Biochemist: The site's only tryptophan sits in a loop, on a surface rich in arginine. It belongs to a helix-turn-helix domain protein from Thiocapsa, and our starting design is an 86-residue minibinder.

Target: MNRELSRSEQIGQRLTSTRIRNGWSIEELALHTNGTISKSRISNFEAGLRRPDIEIAEILATTFGDVSAAWLLKLEKSPDSSAQRPKDEPTKIAGQGSVRGFL

Starting binder: MVIKLKDFIKFLEKKSKKAYNKAMKIVKKKGVKIKEAYAFIDFSGKKRVEIIVLHNYEYPYEPGGAESFYISKKLAKEIIEEFAKQ

Predicted starting complex, target first:
Amino acid sequence: MNRELSRSEQIGQRLTSTRIRNGWSIEELALHTNGTISKSRISNFEAGLRRPDIEIAEILATTFGDVSAAWLLKLEKSPDSSAQRPKDEPTKIAGQGSVRGFL
Amino acid sequence: MVIKLKDFIKFLEKKSKKAYNKAMKIVKKKGVKIKEAYAFIDFSGKKRVEIIVLHNYEYPYEPGGAESFYISKKLAKEIIEEFAKQ
Repeated sequence: MNRELSRSEQIGQRLTSTRIRNGWSIEELALHTNGTISKSRISNFEAGLRRPDIEIAEILATTFGDVSAAWLLKLEKSPDSSAQRPKDEPTKIAGQGSVRGFL
Repeated sequence: MVIKLKDFIKFLEKKSKKAYNKAMKIVKKKGVKIKEAYAFIDFSGKKRVEIIVLHNYEYPYEPGGAESFYISKKLAKEIIEEFAKQ
């Protein structure tokens, strides 16, 4: 009945959901990357027709600010400690940075 | 939402001549190989829904084209009903 999503499609879904949570169109996301990632490339990543490479995932994660590149690439099952921390959370866990630097 | 362009064009021909003509203008102008192309539908817009025609997938190149046009939210709802199976 339901076909299983490929890894690339799952990465695309994470990208889509994160972009929509930020309230951005694909064109707006491209603009927020200062044009370093085109609308065409973002569209193909979200469609699961292409995978972002590590450098592109890092740009996207920095642009979003609330997810890690590793999570975007499905290298982590849940948000890690390197994801954006809410302003009202203490920073006492900074000593766990080894996971934060995984990618 | 990603739909094979062939299936999407068939749907548009039945449902909206205006949208069909916009899609076919892109196909003709860019020489899109319909069998190898997709329609990516971005529902996140506030006023209109963007249809992005993704084509020219010659490995190992990045996609060669991502031309787009806009449709109404009403037509977008019909697309969801037809293709999302939900």

How do we compare mutants?

Structural biologist: Each is made from the baseline, the best design so far, and judged against it. All structures and binding outcomes here are computed, not measured. Substitutions are always in the binder.

Biochemist: Should F40->L, S44->Y, E50->R and A66->E be considered a gain-of-binding mutant?

Structural biologist: No, it is predicted to lose binding, and has no reliable pose. In the baseline, binder F40 lies against target I26, E46 and A47, S44 hydrogen-bonds to target R19, E50 pairs with target K39, and A66 touches target S40. Arginine facing that lysine may be repelled, but its effect isn't isolated.

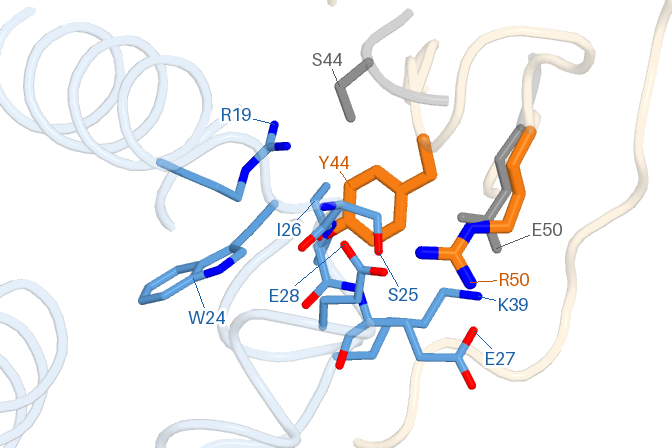
S44->Y and E50->R on the baseline pose near target R19 and K39, with old side chains gray, new ones orange and target residues blue. Here and below, any dashes link polar atoms that lie close in one sampled model; some don't hold up in repeat predictions, and the text doesn't count them.

Biochemist: What is the net effect of D42->I, E50->W, I52->W and Y57->D?

Structural biologist: A predicted loss in binding. The binder's strands give up the acids that pair with target R19 and K39, and its loop loses the ring resting on target L49 and R50. Tryptophan might also crowd target K39 and S43, where I52 fits, though no dependable complex emerges to show it.

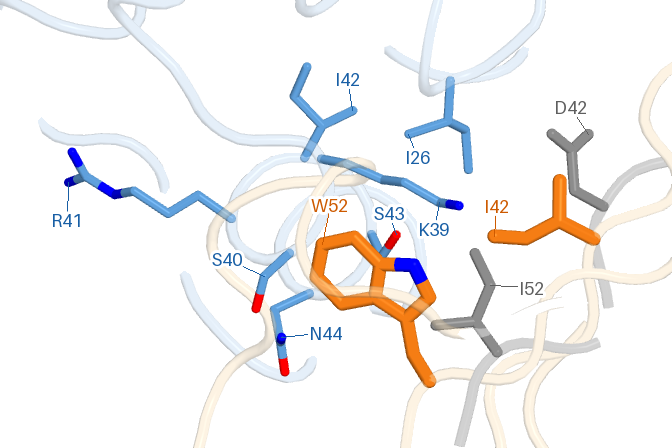
D42->I and I52->W overlaid on the baseline pose, near target I26, K39 and S43.

Biochemist: Claim: F40->M with E50->W binds better than the baseline. Agree or disagree?

Structural biologist: Disagree; it is modelled to bind worse, with its placement uncertain. A flexible chain replaces the ring against target I26, and tryptophan cannot supply the negative charge that suits target K39.

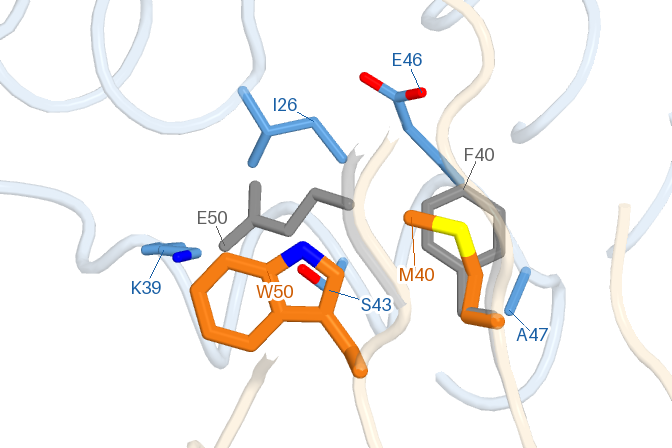
F40->M and E50->W on the baseline pose, with target I26, K39 and A47.

Biochemist: Might Y38->F with E62->R be expected to bind more poorly?

Structural biologist: Yes, poorer binding is expected. Binder Y38, on a strand against target L49, loses only its hydroxyl, while loop residue E62 trades a salt bridge with target R41 for a like charge. Repulsion is plausible, but there is no trustworthy pose to check.

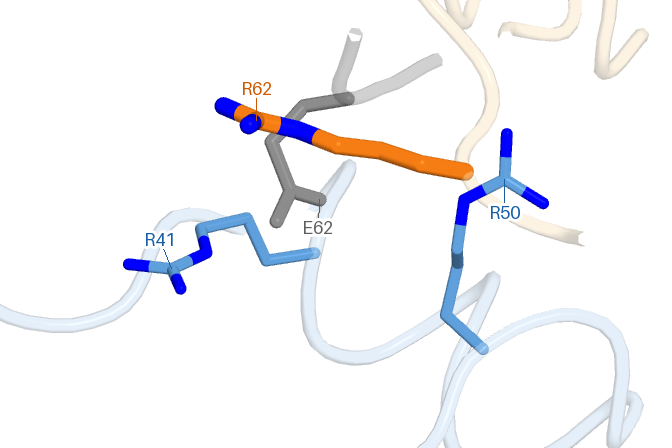
E62->R placed on the baseline pose beside target R41 and R50.

Biochemist: Does F40->Y with F43->Y count as a gain of binding?

Structural biologist: No, the prediction is a loss, without a settled pose. Each ring gains a hydroxyl, one at the interface by target E46, the other in a loop with no steady hold on the target. The contacts don't explain this result.

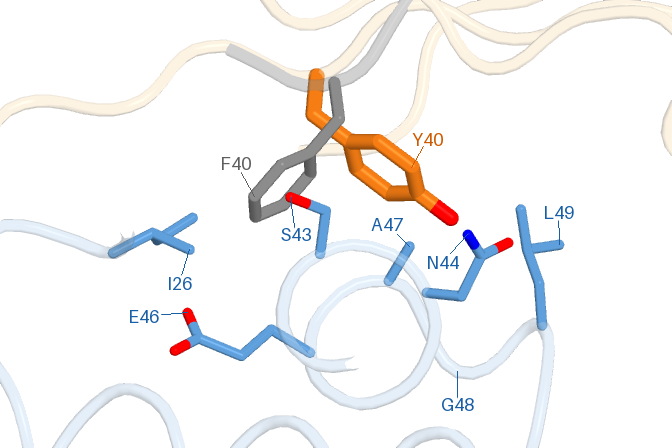
F40->Y overlaid on the baseline pose among target I26, E46 and A47.

Biochemist: Where do F40->H and E50->R leave binding overall?

Structural biologist: At a computed net loss, with no clear docking. Histidine puts a more polar ring by target I26 and A47, and arginine again reverses the charge facing target K39. Either could contribute.

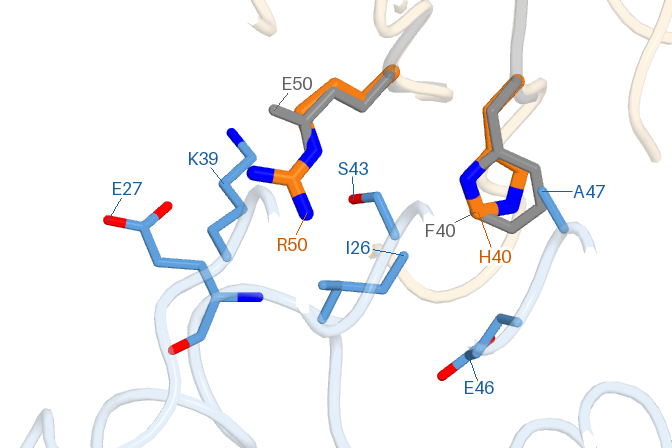
F40->H and E50->R on the baseline pose, near target I26, K39 and E46.

Biochemist: Suppose I claim that F40->I with S44->T improves binding.

Structural biologist: I disagree; it is predicted to bind worse. Both new side chains branch close to the backbone, which might disturb the strand's fit against target I26 or the loop's hydrogen bond to target R19. The modelled arrangement is too uncertain to say.

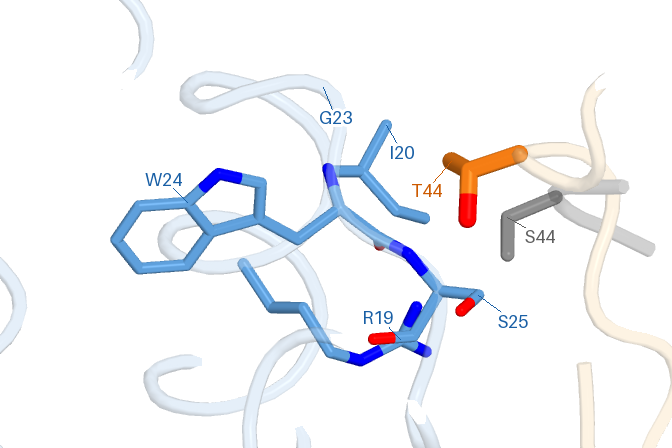
S44->T beside target R19, I20 and W24.

Biochemist: Would you expect poorer binding from V2->I, K6->E, K18->E and P63->D?

Structural biologist: No, predicted binding is similar, so the starting design remains the baseline. Binder I2 reaches target L49 as well as A47, while binder Y57 loses touch with that leucine. In the loop, D63 exchanges proline's contact with target N44 for a hydrogen bond to target S38 and contact with R41. Helix positions 6 and 18 make no steady contact, before or after.

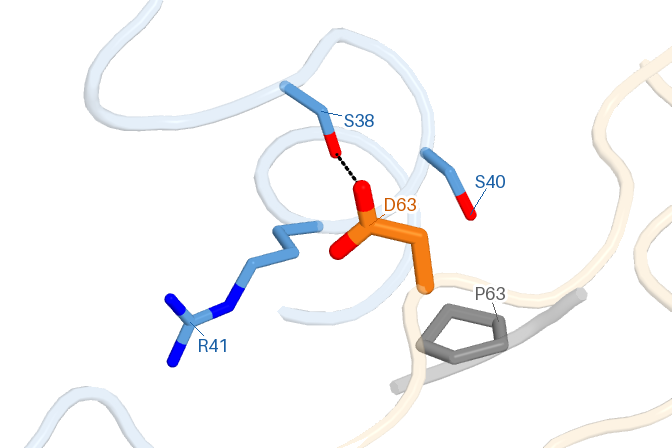
P63->D near target S38, S40 and R41, with the old binder laid onto the new pose.

Biochemist: Is Y57->K with A66->S a gain-of-binding mutant?

Structural biologist: No, it loses binding in the prediction and finds no convincing pose. Binder Y57 lies against target L49 and R50, so lysine removes a broad ring and may bring positive charge near an arginine. Serine also makes the small strand contact with target S40 more polar.

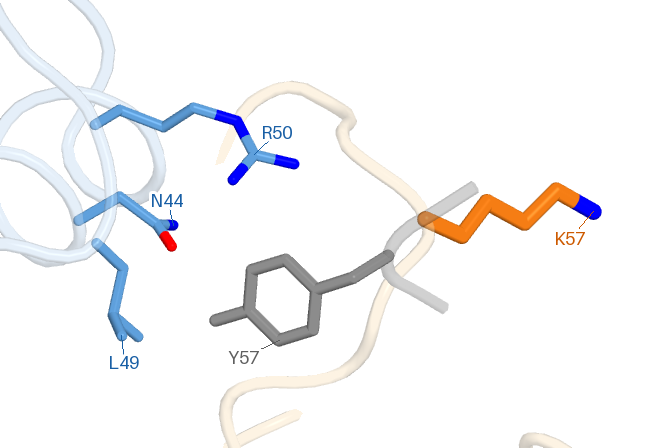
Y57->K on the baseline pose, with target N44, L49 and R50.

Biochemist: What is the net effect of F8->L with P63->D?

Structural biologist: A predicted gain in binding, and this becomes the baseline. Where proline rested on target N44, D63 makes a backbone hydrogen bond to it, sits against target S40 and R41, and engages that arginine through a salt bridge and a hydrogen bond to its backbone. Binder G64 adds a backbone hydrogen bond to target S40. Helix position 8 has no steady target contact, so aspartate looks the likelier cause, although it brought no gain alongside different substitutions earlier.

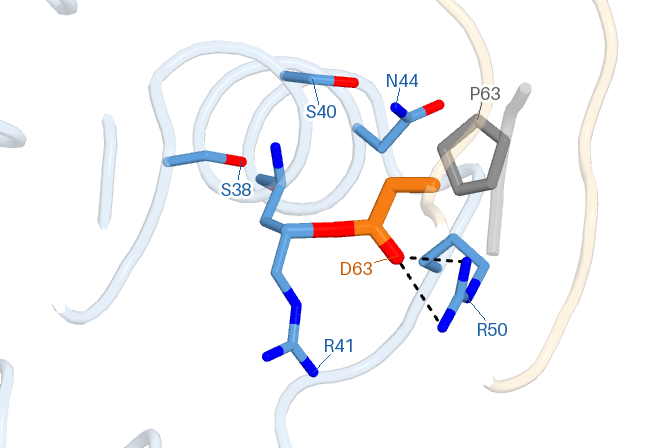
P63->D with target S40, R41 and N44.

Biochemist: Claim: F40->L with I80->L is a better binder than this baseline. Agreed?

Structural biologist: Agreed, it is modelled to bind better, and both substitutions carry forward. Binder L40 touches target S43 in place of phenylalanine's contacts with target I26, E46 and A47. Helix position 80 makes no steady contact either way, so the contacts don't readily explain the gain. Leucine at 40 also appeared in the first mutant, which shows how a group's result can hide a workable substitution.

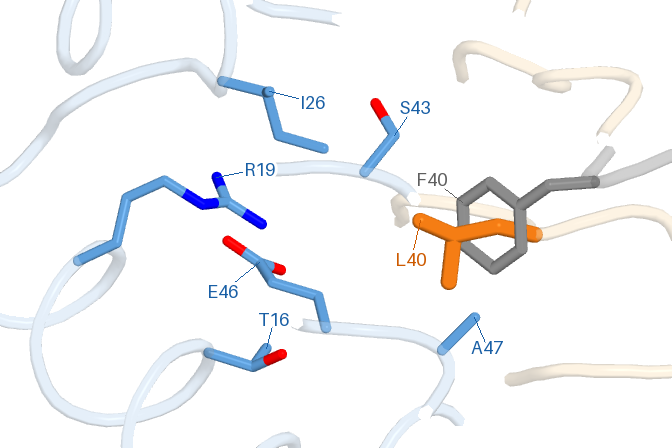
F40->L among target I26, S43, E46 and A47.

Biochemist: Might L54->Y with D63->S bind more poorly?

Structural biologist: Yes, far poorer binding is expected, with no reliable pose. Binder L54 sits on a strand against target S43 and L49, where tyrosine may be too large. Serine also forfeits the salt bridge to target R41.

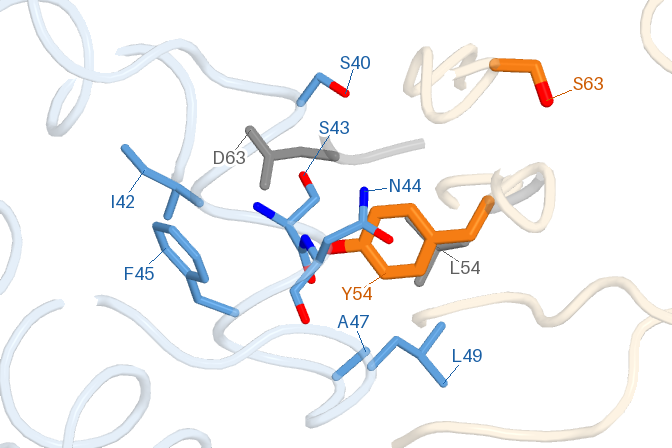
L54->Y and D63->S on the baseline pose, near target S43, N44 and L49.

Biochemist: Should V2->I, G65->E, A66->P and L80->I be considered a gain?

Structural biologist: No, predicted binding falls sharply and the placement is unresolved. Binder G65 grazes target S40 and N44, and A66 rests on that serine. Glutamate may crowd this close approach, while proline removes a backbone hydrogen-bond donor and could distort the strand. The share of the isoleucines is unknown.

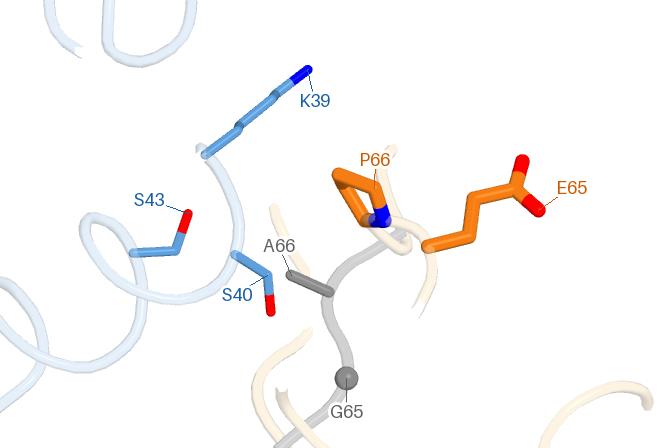
A66->P and G65->E near target K39, S40 and S43.

Biochemist: What happens to binding with S44->H and E50->M?

Structural biologist: A large computed loss. Binder S44 hydrogen-bonds to target R19 and touches I20, whereas histidine lies against target W24 and S25. Methionine loses the salt bridge to target K39 and finds no steady replacement, and binder I52 loses contact with target S43. Reaching the tryptophan apparently doesn't compensate.

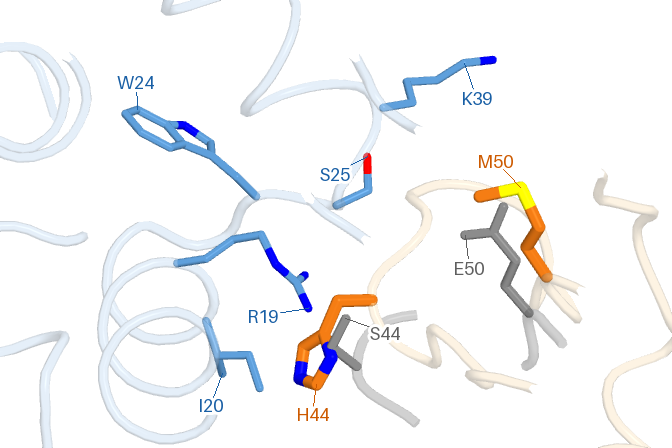
S44->H and E50->M with target R19, W24, S25 and K39.

Biochemist: Claim: L40->Y with G64->A beats the baseline. Do you agree?

Structural biologist: No, it is predicted to be about equal, and neither is kept. Tyrosine trades contact with target S43 for I26, E46 and A47, and hydrogen-bonds to target T16 and E46. Binder D42 also gains contact with target I26. However, A64 only brushes target S40, where glycine made a backbone hydrogen bond. The changes may cancel, and tyrosine at 40 is evidently tolerable in this setting.

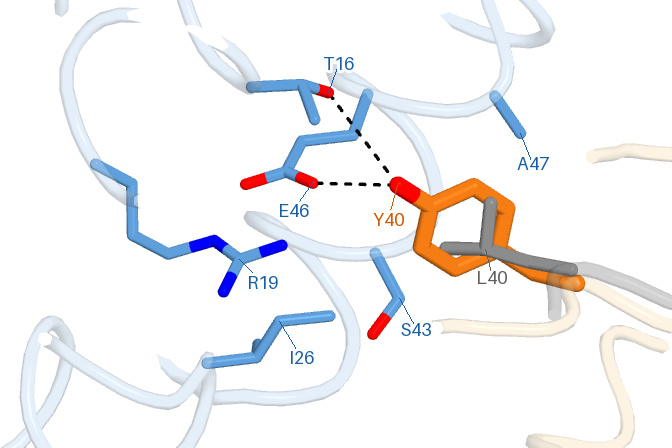
L40->Y among target T16, I26, E46 and A47.

Biochemist: Would L54->T with G64->Q be expected to weaken binding?

Structural biologist: Yes, the prediction is much weaker binding and no settled complex. Threonine offers less nonpolar surface to target S43 and L49. Glutamine may disfavor the loop shape that lets glycine hydrogen-bond to target S40.

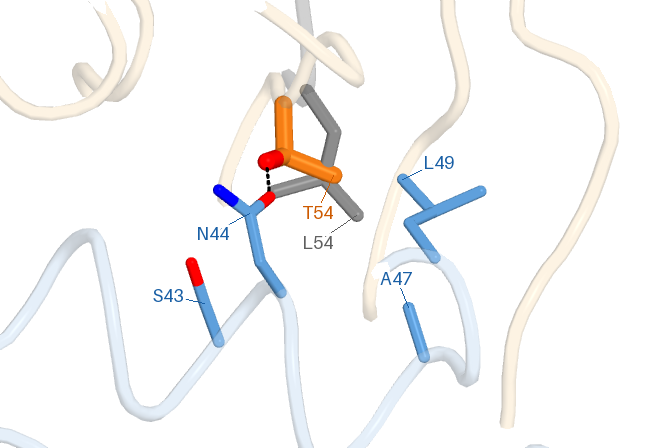
L54->T beside target S43, N44 and L49.

Biochemist: Does L40->E with L80->R qualify as a gain of binding?

Structural biologist: No, it is a large predicted loss, without a credible pose. The leucine against target S43 becomes an acid that could be partly buried near target E46. Arginine at 80 might instead unsettle the binder's own fold.

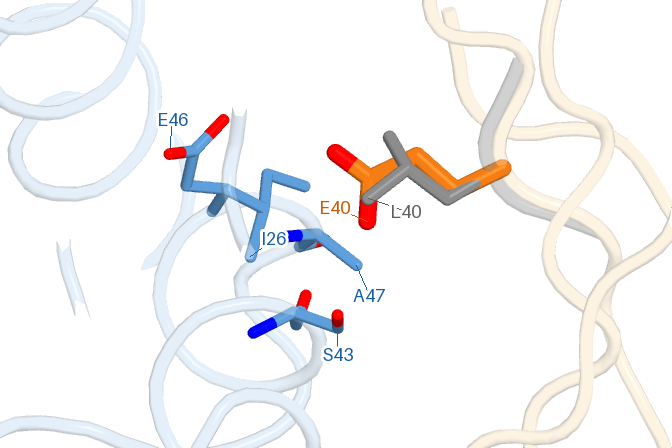
L40->E overlaid on the baseline pose, near target I26, S43 and E46.

Biochemist: What is the net effect of Y59->D, Y61->F, E62->G and G65->A?

Structural biologist: A large predicted gain, making this the baseline. Beforehand, binder Y59 has no steady contact and E62 only skims target R50; now D59 and G62 both hydrogen-bond to that arginine through their backbones. Binder Y57 gains packing and a hydrogen bond with target N44, and A66 a backbone hydrogen bond to target S40. Position 61 still lacks steady contact, and 65 still grazes target S40 and N44. I infer a better-seated loop, without crediting any single substitution.

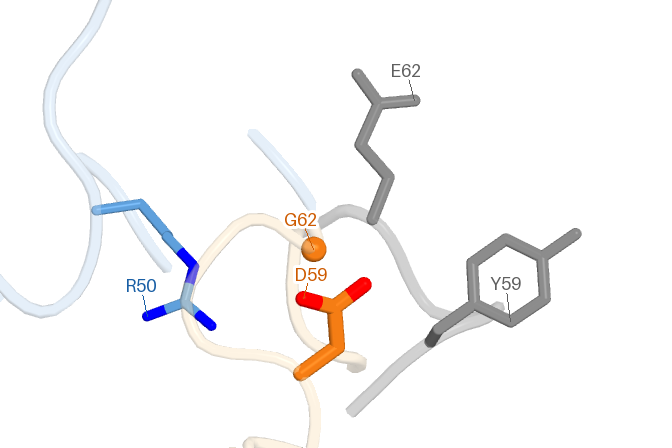
E62->G and Y59->D beside target R50.

Biochemist: Which design is best overall?

Structural biologist: That one, carrying F8->L, F40->L, Y59->D, Y61->F, E62->G, P63->D, G65->A and I80->L. It is predicted to bind far better than the start, with a confidently modelled interface.

Final binder: MVIKLKDLIKFLEKKSKKAYNKAMKIVKKKGVKIKEAYALIDFSGKKRVEIIVLHNYEDPFGDGAAESFYISKKLAKEILEEFAKQ

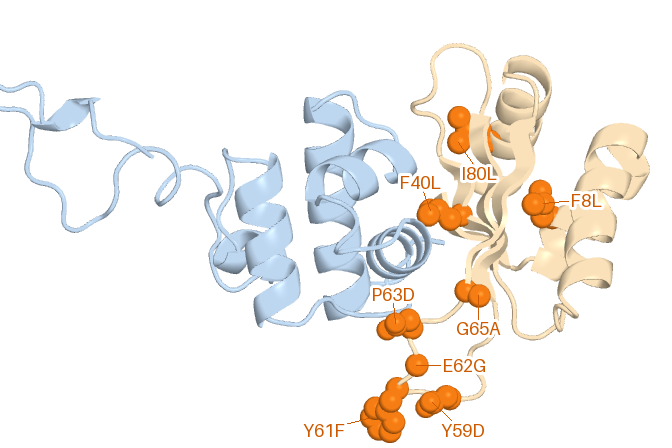
The whole final complex, with the target pale blue, the binder pale orange and side chains that differ from the start as orange spheres.

Biochemist: So what does this target want from a binder?

Structural biologist: The predictions favor acids facing its basic residues: binder D42 at target R19, E50 at target K39, and D63 at target R41. Binder S68 adds a hydrogen bond to that lysine. They also favor nonpolar packing from the strands, with binder V2, Y38, L40, I52 and L54 covering target S43, A47 and L49, and a small serine at binder position 44 beside target I20.

In the long loop and the strand after it, they favor binder Y57 against target N44, L49 and R50, and small residues whose backbones can approach closely: D59 and G62 at target R50, G64 and A66 at target S40.

They disfavor mutants that remove the acid at binder position 50, put positive charge at 57 or 62, replace L54, or introduce glutamate at 40 or proline at 66. Every mutant combines substitutions, so each of these preferences is an inference.